Side-chain changes in an antibody Fv against a bacterial protein

The target was a bacterial nucleotide modification associated domain-containing protein.

Target sequence: MTFEMVLKQMQAVHEAKNADYGNSFELAADLLGRPVVEVLLSRMIDKVSRAANLVRSGQAAVADESLADTLLDLANYSVLAMLALRDRGAVEYSR

Starting Fv, numbered sequentially along each chain: VH: EVQLVESGGGLIQPGGSLRLSCVVSGFTISKYSMSWIRQAPGKGLEWVSVIRKSGITYYADSVKGRFTISRDSSQNTLYLQMNSLRAEDTAVYYCARLLKSEGAWGQGTLVTVSS VL: DIQMTQSPSPLSASVGDRVTITCQASQDIYGELNWYQQKPGKAPKLLIHDAVLLAAGVPSRFSGSGSGTDFTFTISSLQPEDIATYYCQQDDSYPYTFGGGTKVEIK

Here is the predicted structure of the unmutated complex.
């Protein structure tokens, strides 16, 4: 498993899940009266919580597969949060 | 273009056996988890079984030991072998790829288990 | 097995109404919840996945919220074509399980 292979998996999951990019999180943000980045962070907290539970209580192969799926979602949500920040203004890696 | 076409449904007596097929076009079934979902007439949806791309299988408790999910990658076809059929197995059976927005469902095939 | 409890079971509403359907899981499923629409004689259609994410081509009047055990599905302004039965479904762990369904009718 290489870093590049993980990036390709992230892209595949993103394509499967994010057909209406910008609508789902923007709609949730509008309904809650909150910034899109905050809504994404809330979903990321769910993914971290699930990952922690799977590590602590996991069964063999099923737990590992579920953990990998959860970590891929978490990584993609981080990318979506970065995209939301760029839409509000240019944001570059500071260091 | 993605298509899933189920076949093999019909009328069968209790205790009988039936094999459902789902012919898939538009993607390679061995690259994805593939599921069967059923719906008894006038009732809700019930997940039945999955074969994961690794080949590992899982079943709902109501069908364990009686049903077997399998696939033939060379024919791009998913199967459900149903043995020891009971009246409560009467349902429309859907073949599905449960892959979020890239998911797809067939139109279903009716299995009726009746004397 | 994770039991999914939907309410209301049947629902009657007028065109233009805000419709709310709730789904409760018997244990923590985090954000691993999907919402399906099914019209008579048709296969289910995915509307919402991962509790909040709109599936491809689904109108923005549909939305989802919640995490943990309590989830909500909302139609902001009910349209005549939204007459259907709606199901929640968890995909946190096998066996995957559906709620009992909510039939939405006009008037």

All structures and effects reported here were computed by prediction, and none was measured.

Trial 1 made the heavy change I56V, which was predicted to be harmless. Neither isoleucine nor the smaller valine held a steady contact with the target from this CDR-H2 position. The starting design remained the current lead.

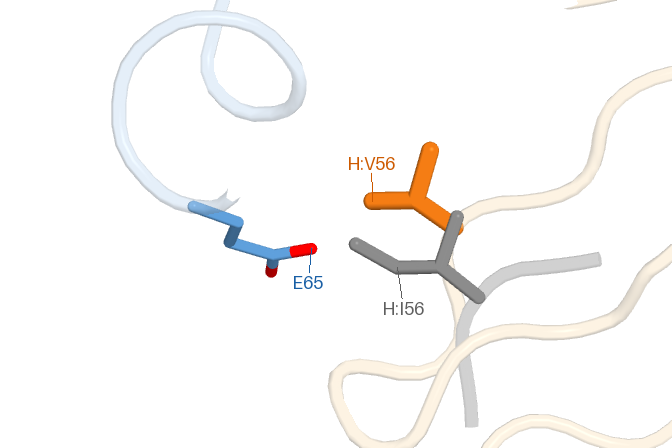
Heavy I56V near target Glu65, with the old side chain gray, the new one orange and target residues blue. Each close-up shows one of several predicted models, with close polar atoms joined by dashes; only those that persist from model to model count as bonds in the text.

Trial 2 combined heavy K100G with light Y30D and came out far behind in the prediction, with no reliable binding mode. Heavy Lys100 in CDR-H3 had rested against target Lys17. Light Tyr30 in CDR-L1 had covered target Ser49, Arg50 and Asn53 and hydrogen-bonded to Asn53. Glycine and aspartate offer much less surface for such packing, but either change could have been responsible. Both were dropped.

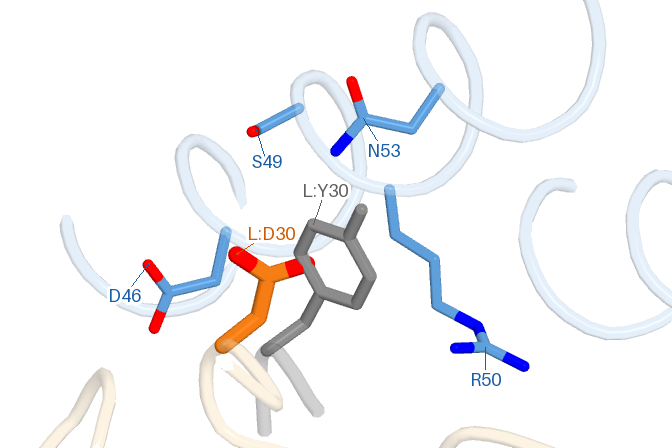
Light Y30D with target Asp46, Ser49, Arg50 and Asn53.

In trial 3, light Y30R and D92E together were predicted to be very harmful, leaving the Fv without a dependable placement. Light Asp92 in CDR-L3 had held target Arg50 through a salt bridge and a backbone hydrogen bond. Glutamate keeps the charge but reaches farther, while arginine in place of light Tyr30 brings positive charge toward that same Arg50. Either could have disturbed the patch, and neither was kept.

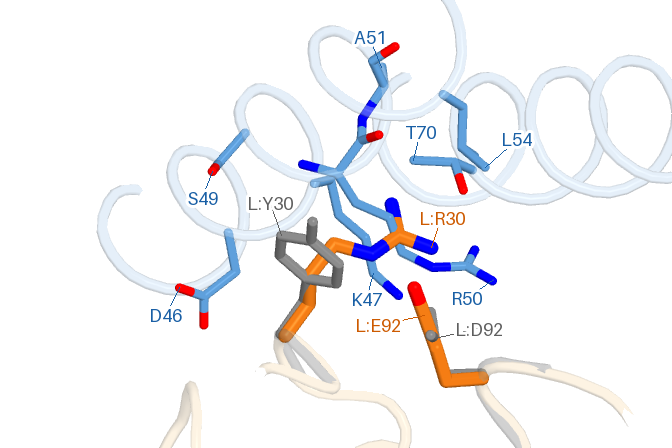
Light Y30R and D92E, laid onto the earlier design's pose, with target residues including Lys47, Ser49 and Arg50.

Trial 4 introduced heavy E102G, and the variant was predicted to bind more tightly. The CDR-H3 glutamate had packed against target Ala16, which glycine only grazed. Elsewhere, heavy Arg52 gained a salt bridge to target Asp69 and heavy Ser54 a backbone hydrogen bond to target Glu65, while heavy Lys100 left target Lys17. Removing a charged side chain with no salt-bridge partner on the target may have let the heavy loops settle differently. This became the current lead.

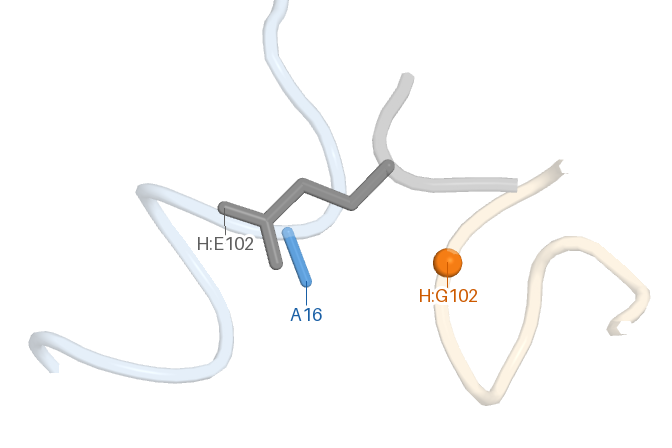
Heavy E102G beside target Ala16, with the old binder laid onto the new pose.

Light D50H, in trial 5, was predicted to be severely harmful, and no credible complex emerged. This CDR-L2 aspartate had formed salt bridges with target Lys17 and Lys47, a hydrogen bond to Tyr77 and a backbone hydrogen bond to Arg43. Histidine is bulkier and carries no negative charge. A small acid evidently suited this basic patch despite the nearby target Asp73, and the aspartate stayed.

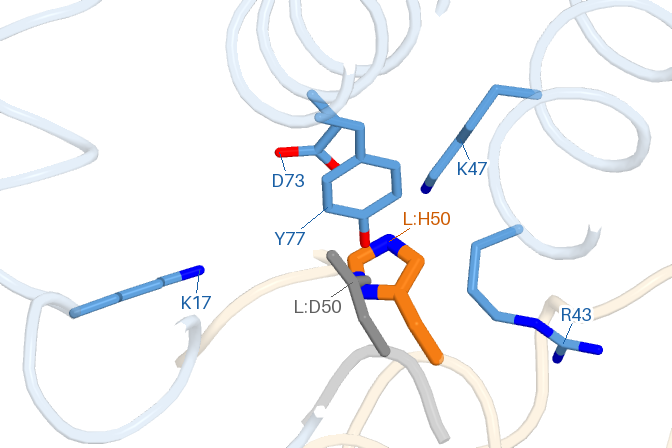
Light D50H among target Lys17, Arg43, Lys47, Asp73 and Tyr77.

Trial 6 paired heavy R52Q with light A51K and came out ahead in the prediction. In CDR-H2, glutamine gave up the arginine's salt bridges to target Glu65 and Asp69 and hydrogen-bonded to the backbone of target Ala63. In CDR-L2, where alanine had only brushed target Arg43, lysine reached target Asp46 to form a salt bridge, although it also lay near the positive Arg43. Heavy Ser33 and Lys100 picked up polar contacts with target Asp64 and Glu65, respectively. The benefit could not be assigned to one change, and both entered the current lead.

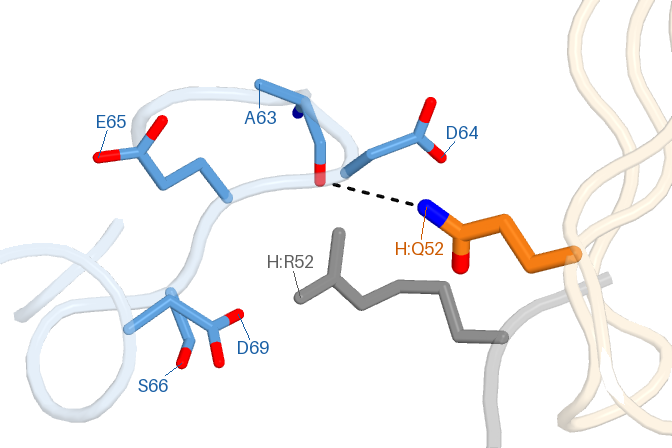
Heavy R52Q with target Ala63, Asp64, Glu65, Ser66 and Asp69.

With light Y30D and D92Y, trial 7 was predicted to bind far more weakly, and its position on the target was uncertain. The pair removed the light Tyr30 ring from target Ser49, Arg50 and Asn53 and replaced the acid facing Arg50 with a bulky aromatic group. Supplying a ring and an acid at exchanged positions apparently could not reproduce the original fit. The pair was discarded.

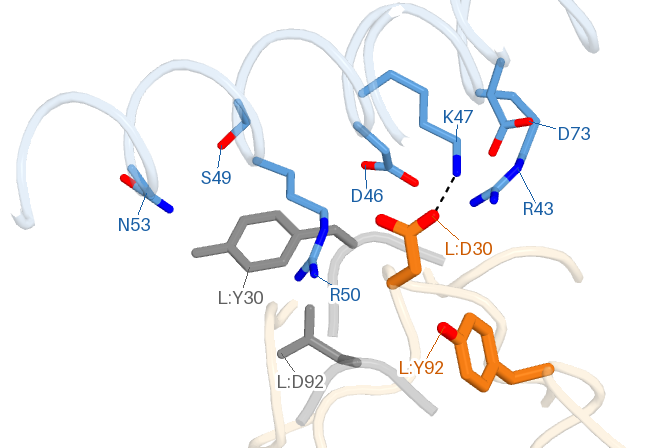
Light Y30D and D92Y with target residues including Arg43, Ser49, Arg50 and Asn53.

Trial 8 joined light D50H to light D92A and fell far behind in the prediction, yielding no trustworthy complex. It removed the acid that now paired with target Lys17, Arg43 and Lys47, along with the one facing target Arg50. Since D50H alone had been enough to upset an earlier lead, this said little about the alanine. The current lead stood.

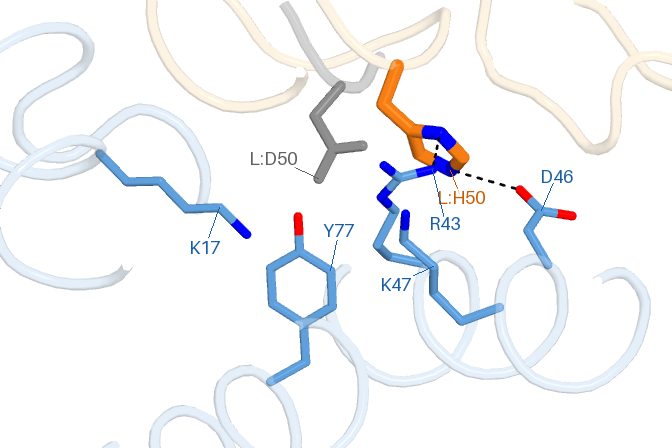
Light D50H with target Lys17, Arg43, Asp46, Lys47 and Tyr77.

The changes in trial 9, light Y30R and Y96F, were predicted to be harmful. The arginine still lay across target Ser49, Arg50 and Asn53, but the position's backbone hydrogen bond to target Arg43 disappeared. In CDR-L3, phenylalanine lacked the hydroxyl that light Tyr96 could offer the backbone of target Asp64, and light Tyr94 lost its contacts with target Val62 and Asp64. Losses at either site could explain the result, and neither change was retained.

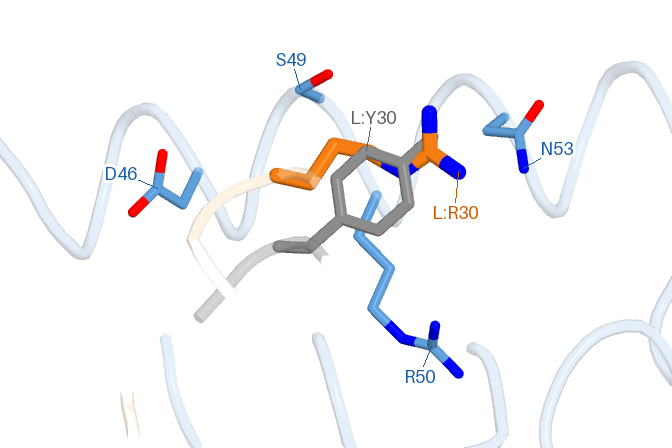
Light Y30R against target Asp46, Ser49, Arg50 and Asn53.

Trial 10 changed CDR-L2 with light L53Y and A56S, and weaker binding was predicted. Light Leu53 had nestled against target Ala19, Tyr21 and Phe25, whereas tyrosine lay against Ser24 and Phe25. Light Ala56 had packed on target Asn18, whereas serine merely skimmed Asp20. The compact nonpolar side chains probably fitted this surface better, though their contributions were not separated. Both were left in place.

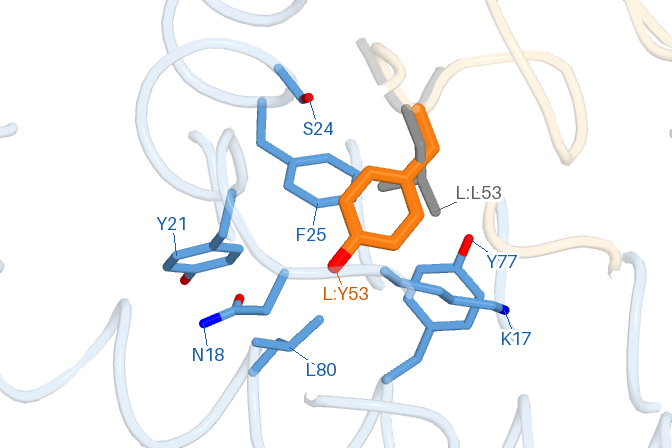
Light L53Y with target residues including Tyr21, Ser24 and Phe25.

Trial 11 tested heavy I56V on the current lead, where it was predicted to make no real difference and was not adopted. Again, neither side chain engaged the target steadily. Heavy Tyr58 lost its packing on target Val62 and heavy Lys100 its salt bridge to target Glu65, which suggested that those contacts mattered little.

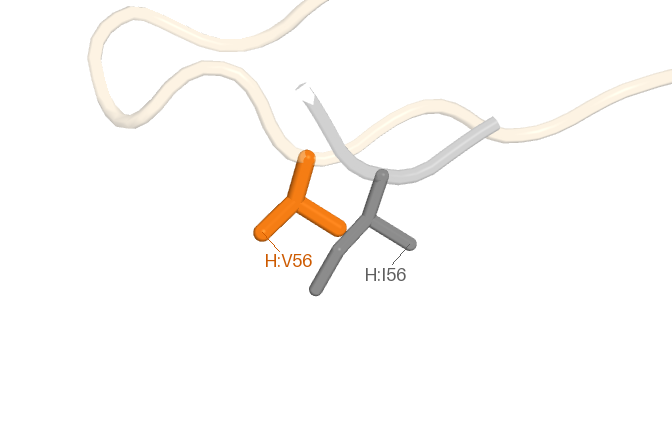
Heavy I56V, with no target residue close enough to be drawn.

Light E32D, the change in trial 12, came out behind in the prediction. The shorter CDR-L1 acid preserved the salt bridges to target Arg43 and Lys47 but no longer packed against Arg50. Charge alone was therefore insufficient, and glutamate's extra methylene probably supplied useful reach and contact surface. The glutamate was kept.

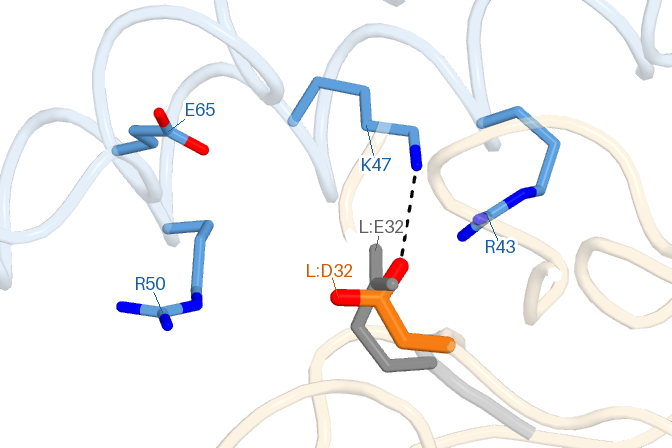
Light E32D with target Arg43, Lys47, Arg50 and Glu65.

Trial 13 brought together light A55Q and D92N, which were predicted to be helpful. In CDR-L2, alanine had made no steady contact, while glutamine lightly touched the target from Lys17 to Asp20. Light Asn92 kept the backbone hydrogen bond to target Arg50 and replaced the salt bridge with a hydrogen bond. A negative charge was thus dispensable there, at least in this combination, although the contacts did not clearly explain the gain. Both changes passed into the current lead.

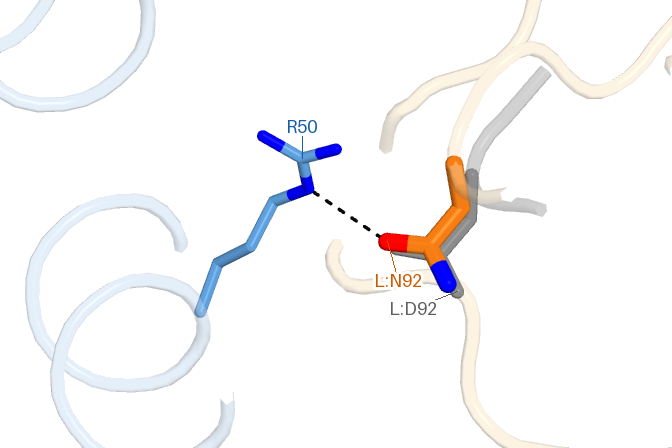
Light D92N beside target Arg50.

In trial 14, heavy S54R was predicted to be harmless. The CDR-H2 serine had no stable contact, and arginine only grazed target Glu65 without forming a salt bridge. Placing an opposite charge nearby brought no evident benefit, and the change was set aside.

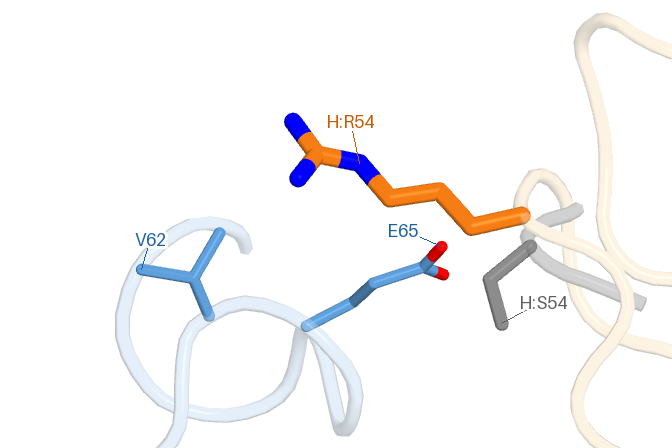
Heavy S54R near target Val62 and Glu65.

Trial 15 combined light D50V and L54G, and the prediction put it far behind, with no convincing placement on the target. Valine could not replace the aspartate's salt bridges to target Arg43 and Lys47 or its hydrogen bond to Tyr77. Light Leu54 had bonded through its backbone to target Asp20 and Ser24, an arrangement that flexible glycine might loosen. Losing the acid was a plausible cause, given trial 5, but the glycine may have contributed. Neither was carried forward.

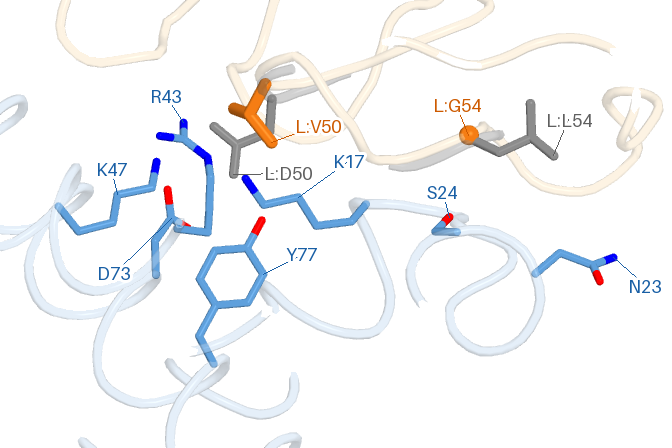
Light D50V and L54G, laid onto the earlier design's pose, with target residues including Ser24, Arg43, Lys47 and Tyr77.

The best design overall was that of trial 13, carrying heavy R52Q and E102G and light A51K, A55Q and D92N. It came out far ahead of the start in the prediction, with moderate confidence in the modelled interface.

Final Fv: VH: EVQLVESGGGLIQPGGSLRLSCVVSGFTISKYSMSWIRQAPGKGLEWVSVIQKSGITYYADSVKGRFTISRDSSQNTLYLQMNSLRAEDTAVYYCARLLKSGGAWGQGTLVTVSS VL: DIQMTQSPSPLSASVGDRVTITCQASQDIYGELNWYQQKPGKAPKLLIHDKVLLQAGVPSRFSGSGSGTDFTFTISSLQPEDIATYYCQQDNSYPYTFGGGTKVEIK

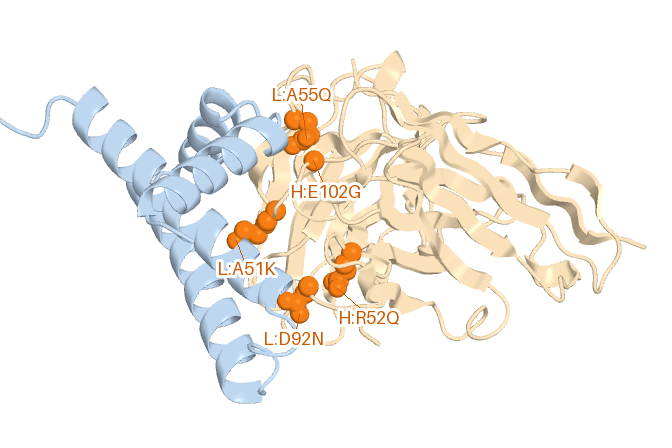
The final complex, with the target pale blue, the binder pale orange and side chains that differ from the start as orange spheres.

The predictions favored an interface carried mainly by the light chain. The clearest needs were acids facing target Arg43 and Lys47: aspartate at light 50 and the longer glutamate at light 32, which also packed on target Arg50. Evidence from paired changes supported tyrosine at light 30 across target Ser49, Arg50 and Asn53, a short hydrogen-bonding side chain at light 92, and lysine at light 51 opposite target Asp46. It also supported light Leu53, Leu54, Gln55 and Ala56 along the target stretch from Lys17 to Phe25.

On the heavy chain, the predictions favored glycine over glutamate at 102 and accepted glutamine at 52 beside target Glu65, while the changes tried at 54 and 56 mattered little. They argued most directly against removing the acid at light 50 or shortening the one at light 32. Combinations that put a charged residue at light 30 or a larger ring at light 53 were also disfavored.